Target, a 5-carboxymethyl-2-hydroxymuconate isomerase from Roseobacteraceae: MPHVVIEYAEAHLGEPAITALMQAAYEVCATSGVMQPEDVKVRAIPLRHLLLQGGAESFVHITLSLLAGRTPEQKEGHAIALRTRLTADFPDIDALSIDIRDMDPAAYKNAFGSGERGDRVLV

Starting nanobody: QVQLQESGGGLVQAGGSLRLSCVASGRLADSSEHVWFRQAPGKERKFVAAIKRDRTYYAESVKGRFTISRDNAKNTVHLQMNSLKPEDTAVYYCHSWDSDTSLNYWGKGTQVTVSS

Co-folded model of the target and the binder:
């Protein structure tokens, strides 16, 4: 159940830009071969207050959380795929970073903890 | 402040080869990512190849024809372009992402023109 959380500097990416960024991140995830496209969840969090060093003003940080089981090579390759796609589409972002985190399968419940089962998928 | 400078572009016939170089003016973290992008006239900038440490990544359209490499002693990244096609005609941009600071650096680009 991949979760893609995009934190971004609100002052520097308007609604069309963040919508395109979310779509680009989804497309990279959906074509990656390391997660199921129908399971990918993308959301964006606008940040009003940032303190960045080195004169940087625009900022995007993506945290991708997915169930453990990928190799380090798979995660590195996917992080590079995300970073290079977003850099191509948004060359003016000063600070862009990706972090991929494993979720513990024993501790992760489905998104709702509602008792929904894998024999029925809502999308 | 790191500055990147590309060189090695030019005009070449289809089937030919070119070698691009990108020299960085300052230090980048050892785990920084170094990327070649290209942009054809009227098109979006697109990924070509990347290198991080000893791992390389390629766009499907160039895999098997292009090779990215790094010479740490000279602070230089290379793109060897073989079996060039007219579709490879573009401005090629060197890009580095510093893994310590998360900052992006761009070269000004070098023109590659492949004639049929």
């Amino acid at each position: 159940m991949p979760h893609v959380v995009i934190e971004y500097a609100e002052a520097h990416l308007g609604e069309p830009a963040i919508t395109a960024l979310m779509q680009a991140a989804y497309e990279v995830c959906a074509t990656s071969g390391v997660m199921q496209p129908e399971d990918v969840k993308v959301r964006a969090i606008p940040l009003r207050h940032l303190l960045l060093q080195g004169g940087a003003e625009s900022f995007v940080h993506i945290t991708l959380s997915l169930l453990a089981g990928r190799t380090p090579e798979q995660k590195e390759g996917h992080a590079i795929a995300l970073r290079t796609r977003l850099t191509a589409d948004f060359p003016d972002i000063d600070a862009l970073s990706i972090d991929i985190r494993d979720m513990d399968p024993a501790a992760y419940k489905n998104a709702f903890g509602s008792g929904e089962r894998g024999d029925r998928v809502l999308v | 402040q790191v500055q990147l400078q590309e060189s090695g572009g030019g005009l070449v016939q289809a089937g030919g080869s070119l070698r691009l170089s990108c020299v960085a003016s300052g230090r980048l973290a050892d785990s920084s990512e170094h990327v070649w992008f290209r942009q054809a006239p009227g098109k979006e900038r697109k990924f070509v190849a990347a290198i991080k440490r000893d791992r390389t990544y390629y766009a499907e359209s160039v895999k098997g024809r292009f090779t990215i490499s790094r010479d740490n002693a000279k602070n230089t990244v290379h793109l060897q372009m073989n079996s060039l096609k007219p579709e490879d005609t573009a401005v090629y941009y060197c890009h580095s992402w510093d893994s310590d600071t998360s900052l992006n650096y761009w070269g000004k680009g070098t023109q590659v023109t492949v004639s049929s």

The site combines a helical face, spanning target residues E73 to A88, with a neighbouring loop and strand, P91 to S97. The nanobody's CDR1 and CDR2 meet the helix, and its CDR3 follows the strand. Numbering is sequential along each chain, with no antibody scheme. All structures and binding changes here are computed, not measured.

Every substitution is in the nanobody, and each candidate is compared with the parent sequence, the best design so far.

Problem. E33 in CDR1 lies against target I80 and R83, forming a salt bridge with the latter. S102 in CDR3 pairs its backbone with target L96. Is E33I/S102I worth pursuing for binding?

Solution. No, predicted binding is far worse, with no reliable pose. Losing the salt bridge may hurt in this setting, but the two effects cannot be separated.

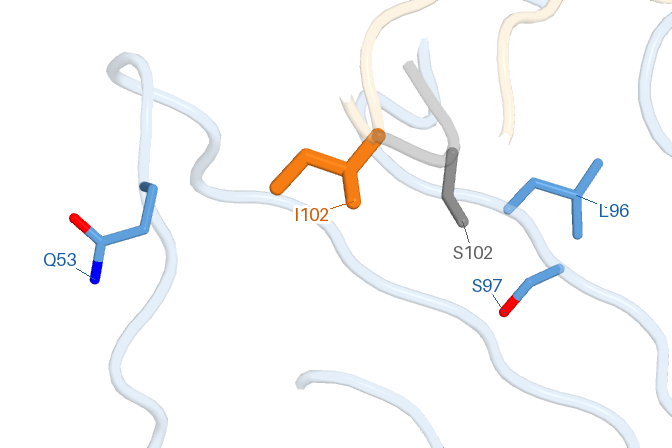
S102I overlaid on the parent's pose near target Q53, L96 and S97, with the old side chain gray, the new one orange and the target's residues blue. These views use one predicted model apiece and draw its polar contacts as dashes; the text counts only contacts that most of the models share.

Problem. At the same positions, facing target R83 and L96, does E33L/S102T leave binding intact?

Solution. No, it severely impairs modelled binding, and the placement is uncertain. Threonine keeps serine's hydroxyl, so suspicion falls on the larger chemical change at 33.

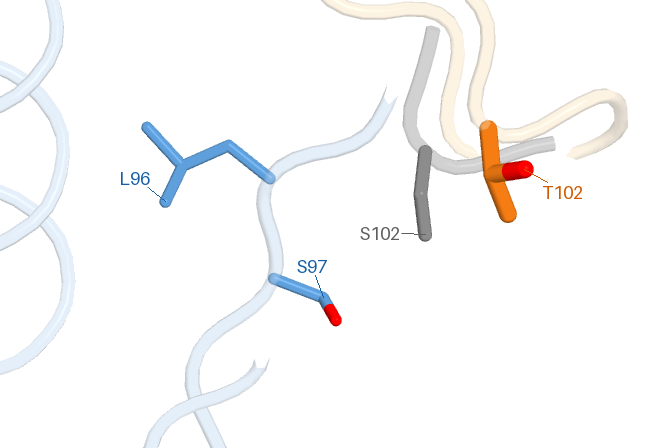
S102T overlaid on the parent's pose, with target L96 and S97.

Problem. D30 and S31 in CDR1 make no lasting target contact, and S102 holds target L96 only through its backbone. Is D30S/S31D/S102I likely to strengthen binding?

Solution. Yes, predicted binding improves, and this becomes the parent sequence. I102 keeps the backbone bond and adds packing against target F59, A95 and S97, while the nanobody's N104 gains a hydrogen bond to target R83. Isoleucine suits a strand and plausibly covers this largely nonpolar patch. Positions 30 and 31 still make no steady contact, but could help indirectly.

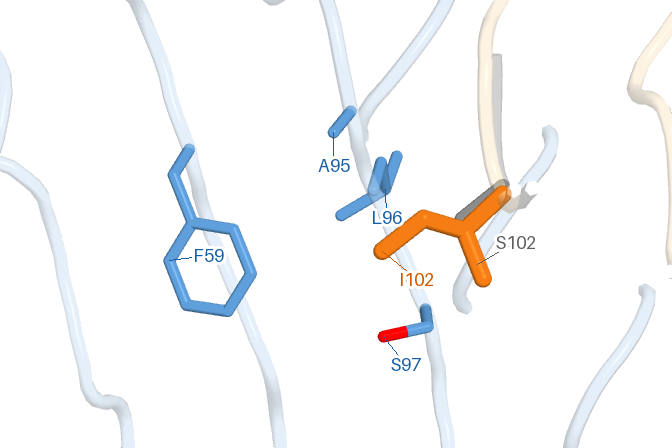
S102I among target F59, A95, L96 and S97.

Problem. In this parent's CDR2, R53 forms a salt bridge with target E76, and Y57 hydrogen-bonds to that glutamate while resting on target G77 and I80. E33 still pairs with target R83. Does E33L/R53I/Y57K weaken or strengthen the grip?

Solution. The computed grip is much weaker, and no dependable pose emerges. Removing salt bridges and an aromatic ring together may leave too little holding the helix.

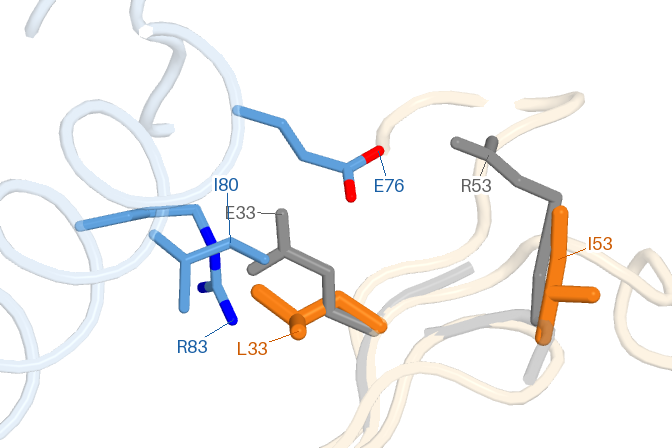
E33L and R53I overlaid on the parent's pose, with target E76, I80 and R83.

Problem. E33 and R53 each face an opposite charge, target R83 and E76 respectively. Does E33R/R53H strengthen or weaken the complex?

Solution. It greatly weakens the predicted complex, leaving its arrangement unresolved. Arginine at 33 would probably repel target R83, and mostly neutral histidine is a poor partner for glutamate.

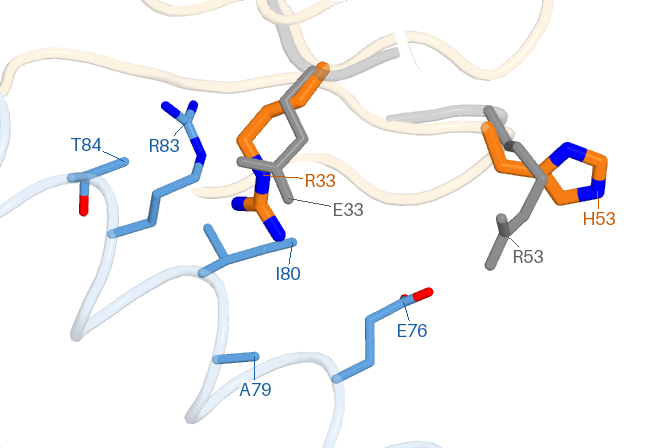
E33R and R53H overlaid on the parent's pose, with target E76, A79, I80, R83 and T84.

Problem. V35 in CDR1 touches target T84. R53 pairs with target E76, and R55 in CDR2 with both E73 and E76. If V35I/R53F/R55S were made, would binding suffer?

Solution. Yes, predicted binding suffers badly, with no trustworthy pose. The acidic end of the helix loses both arginine partners, a likely cost, and isoleucine may crowd target T84.

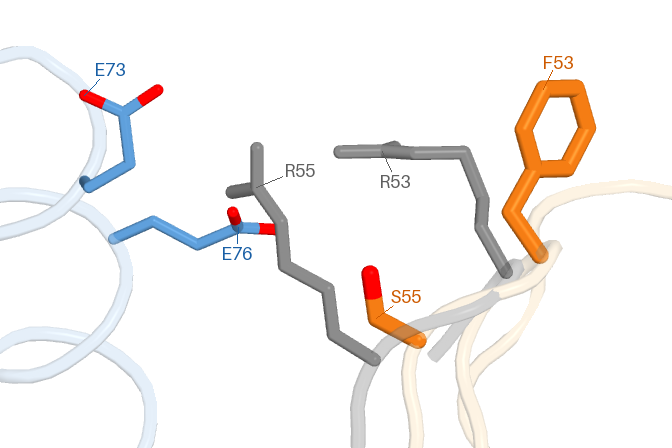
R55S and R53F near target E73 and E76.

Problem. R55 reaches target E73 and E76, Y57 covers target G77 and I80, and L103 in CDR3 touches target A95. Is R55G/Y57L/L103I worth pursuing?

Solution. No, modelled binding is far worse and the docking is unsettled. Glycine offers no charge, and leucine probably cannot lie across the helix as a flat ring does.

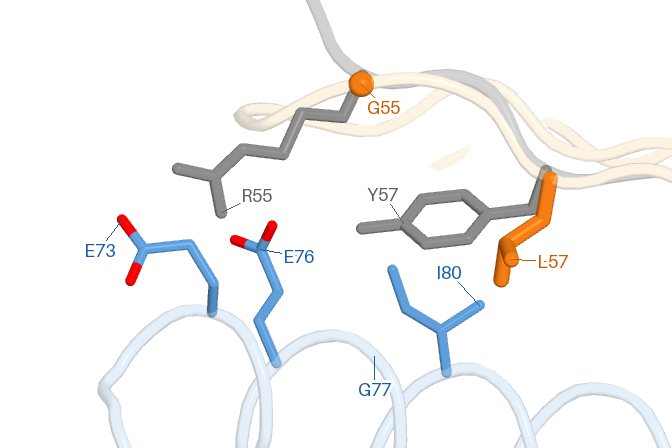
Y57L and R55G overlaid on the parent's pose, with target E73, E76, G77 and I80.

Problem. W97 in CDR3 lies against target R83 and S97 and hydrogen-bonds to the backbone of target L96. V35 meets target T84, and I102 the patch around target F59. Does V35L/W97I/I102L leave binding intact?

Solution. No, predicted binding falls sharply, without a convincing pose. All three stay hydrophobic, but isoleucine lacks tryptophan's broad ring and its NH donor, which may matter most.

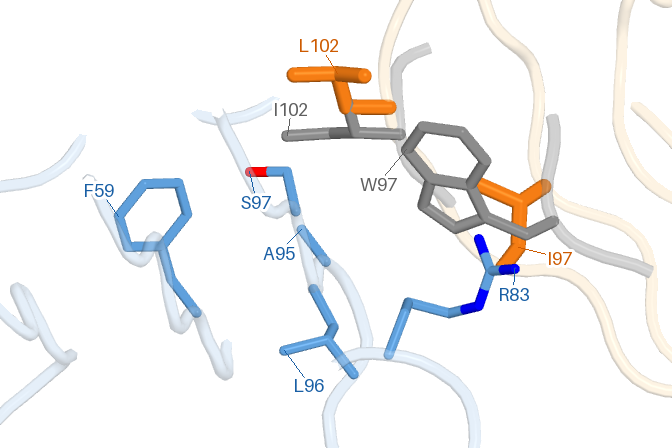
I102L and W97I with target F59, R83, A95, L96 and S97.

Problem. K52 in CDR2 rests on target I80, while W97 spans the target's helix and strand. Is K52H/W97V likely to strengthen binding?

Solution. No, a large loss is predicted, and the placement is unreliable. Valine probably leaves a gap where the indole sat, though histidine may share the blame.

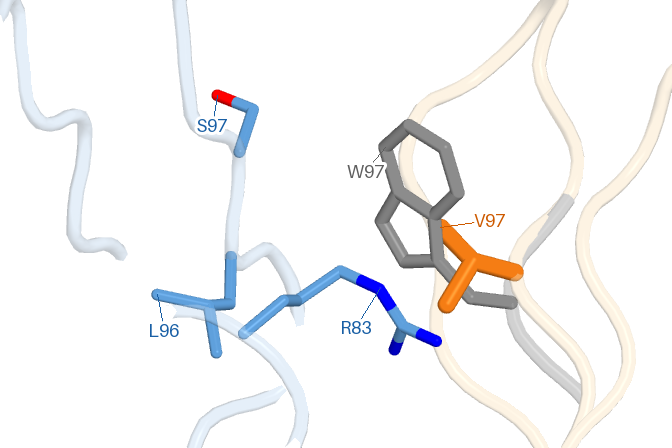
W97V with target R83, L96 and S97.

Problem. Return to R55 and Y57, both bonded to target E76, and L103, beside target A95. Would R55L/Y57S/L103M loosen or tighten the grip?

Solution. It loosens the modelled grip greatly, and no clear pose remains. Losing a charge and a ring from CDR2 could explain this, leaving methionine's effect unknown.

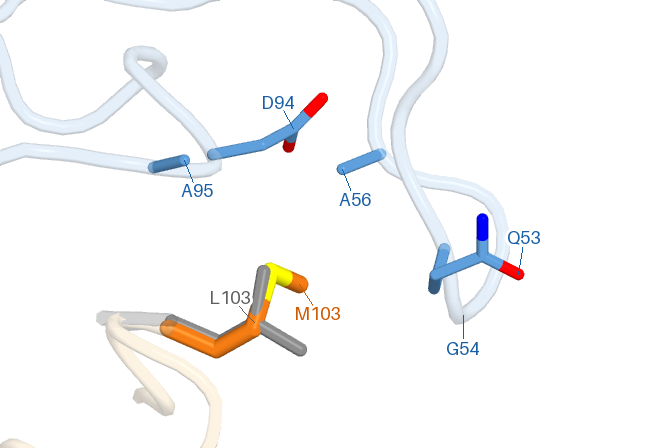
L103M with target Q53, G54, A56, D94 and A95.

Problem. R53, R55 and Y57 all converge on target E76. Does R53S/R55K/Y57L strengthen or weaken the complex?

Solution. The predicted complex is far weaker and has no well-defined pose. Lysine preserves the charge at 55, but apparently cannot make up for what is lost at 53 and 57.

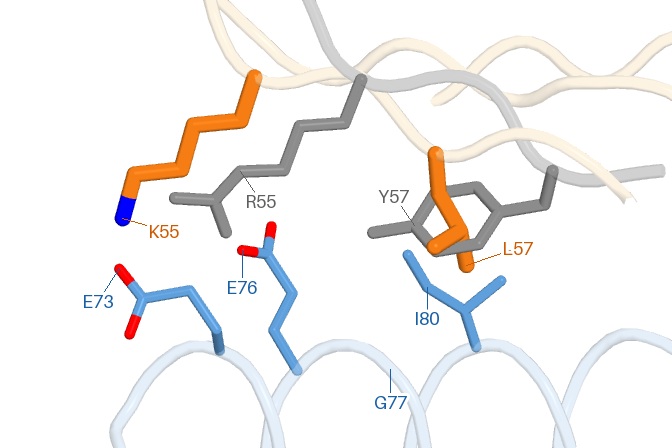
Y57L and R55K with target E73, E76, G77 and I80.

Problem. R53 and R55 serve the target's glutamates, and I102 covers target F59, A95 and S97. If R53G/R55K/I102D were made, would binding suffer?

Solution. Yes, predicted binding is worse, although a pose survives. G53 loses contact, and K55 pairs with target E76 but not E73. D102 keeps the backbone bond and touches target S97, but leaves F59 and A95, which probably suit a nonpolar partner better.

Elsewhere, Y57 loses its bond to target E76, W97 slips off target S97, and N104 trades its bond to target R83 for one to the backbone of target D94.

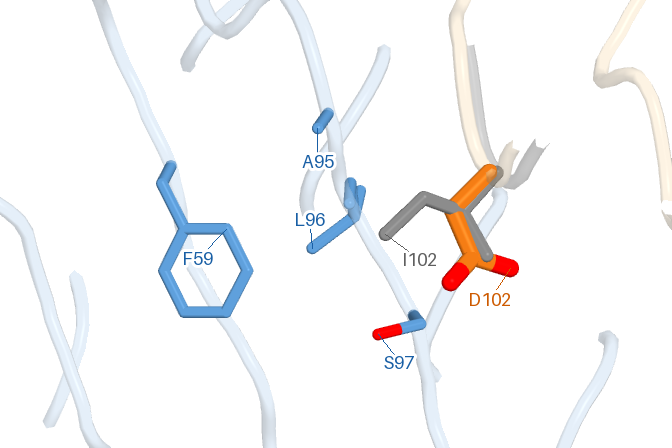
I102D with target F59, A95, L96 and S97.

Problem. R55 meets the target's glutamates, while W97 and I102 both bond to the backbone of target L96. Is R55S/W97Y/I102Y worth pursuing?

Solution. No, computed binding is much worse, with no credible pose. Tyrosine may not reproduce the indole's bonding geometry at 97 and may be too bulky at 102. A positive charge is lost too.

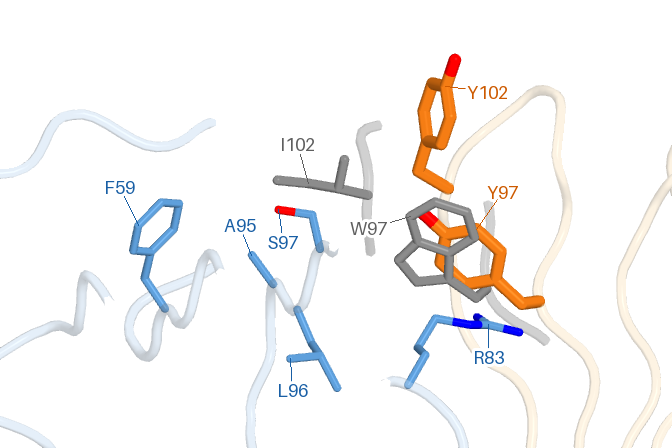
I102Y and W97Y with target F59, R83, A95, L96 and S97.

Problem. E33 meets target I80 and R83, K52 touches target I80, and Y57 gives its hydroxyl to target E76. Does E33D/K52R/Y57F leave binding intact?

Solution. Yes, and predicted binding improves, making this the parent sequence. D33 keeps the salt bridge but leaves target I80. R52 packs against target E76 and I80 and forms a salt bridge with E76, despite lying near the positive target R83. F57 retains the packing on target G77 and I80, and N104 loses its bond to target R83. The new charge pairing may outweigh the lost hydrogen bonds, though no substitution is isolated.

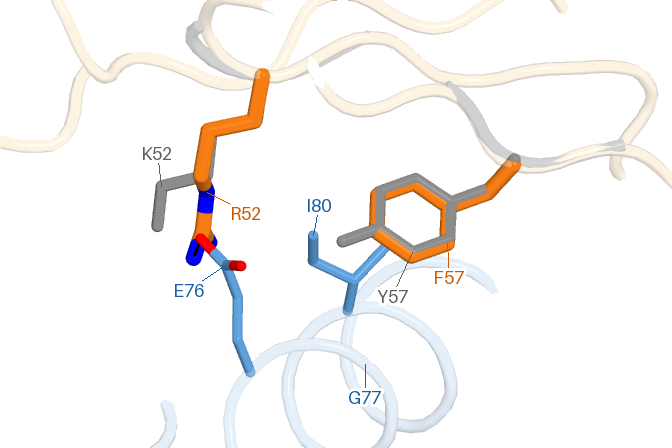
K52R and Y57F with target E76, G77 and I80.

Problem. V35 touches target T84, R55 now pairs with target E76 alone, and N104 in CDR3 bonds to the backbone of target I93 and D94. Is V35L/R55H/N104D likely to strengthen binding?

Solution. No, it is predicted to weaken it greatly, leaving the pose in doubt. Aspartate lacks asparagine's amide donor and would sit near the acidic target D94. Histidine probably gives up the salt bridge as well.

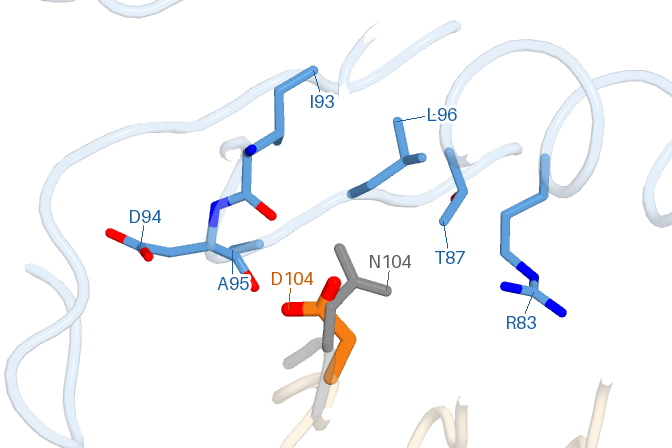
N104D overlaid on the parent's pose, with target R83, T87, I93, D94, A95 and L96.

Problem. D33 forms a salt bridge with target R83, and V35 rests on target T84. Does D33I/V35T weaken or strengthen the grip?

Solution. It strengthens the predicted grip, and both substitutions join the parent sequence. I33 packs against target I80 and R83, while T35 only grazes target T84. F57 gains packing on target E76. R52 keeps its salt bridge, but loses its packing on target E76 and I80 and moves away from R83.

Nonpolar contact and less repulsion may compensate for the salt bridge lost at 33. Isoleucine here was also part of the first candidate, so its value seems to depend on the surrounding sequence.

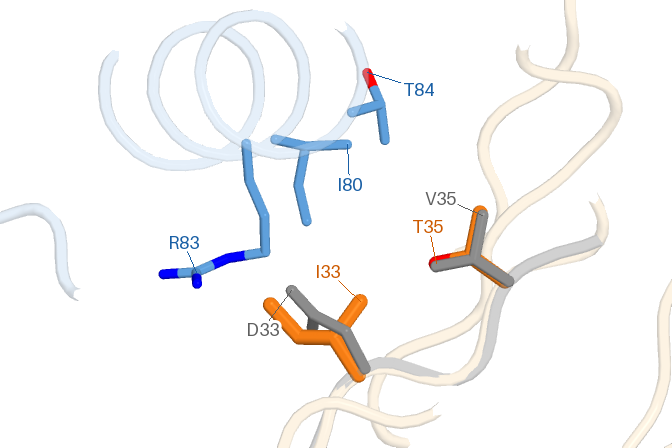
D33I and V35T with target I80, R83 and T84.

Problem. I33 lies on target I80 and R83, F57 on target E76 and I80, and L103 on target A95. Does I33L/F57L/L103F strengthen or weaken the complex?

Solution. It weakens the modelled complex severely, and no reliable pose is found. Every candidate with leucine at 33 or 57 fares poorly, which suggests that shape matters beyond hydrophobicity, although other substitutions always accompany it.

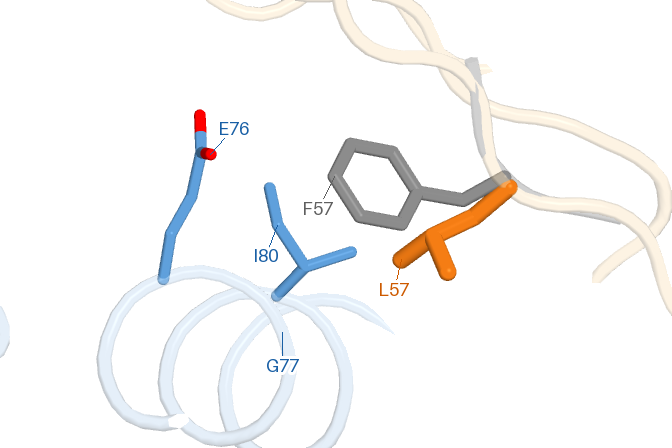
F57L overlaid on the parent's pose, with target E76, G77 and I80.

The best design carries D30S/S31D/E33I/V35T/K52R/Y57F/S102I. It is predicted to bind far better than the starting nanobody, with a confidently modelled interface.

Final nanobody: QVQLQESGGGLVQAGGSLRLSCVASGRLASDSIHTWFRQAPGKERKFVAAIRRDRTFYAESVKGRFTISRDNAKNTVHLQMNSLKPEDTAVYYCHSWDSDTILNYWGKGTQVTVSS

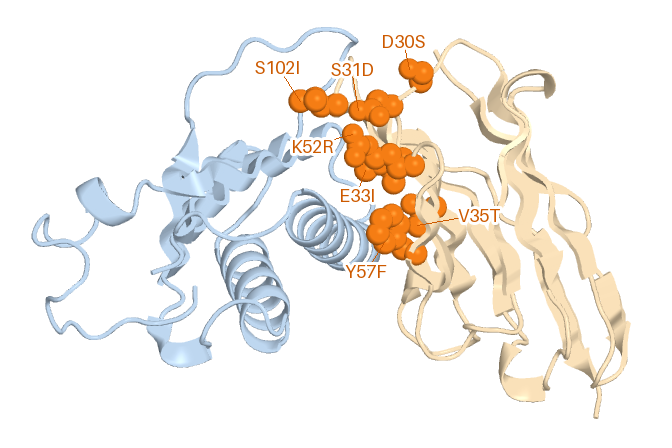
The whole final complex, with the target pale blue, the nanobody pale orange and the side chains that differ from the start as orange spheres.

What does this target want from a binder? On the helix, the predictions favor arginines at nanobody positions 52 and 55 to pair with target E76, and an aromatic ring at 57 over target I80, with no need for a hydroxyl. Position 33 takes an acid or, alongside T35 and R52, an isoleucine against target I80 and R83.

Along the strand, they favor keeping the nanobody's W97, isoleucine at 102 against target F59 and A95, L103 beside it, and N104 bonded to the target's backbone. The nanobody's F37, F47, H95 and W106 cover target T84, T87, A88 and P91 between them, but are never varied.

The predictions argue against stripping positive charge from CDR2, losing the ring at 57, replacing W97, adding bulk at 35, putting leucine or arginine at 33, or placing aspartate at 102 or 104. Since substitutions always come in groups, these preferences are inferences from combinations.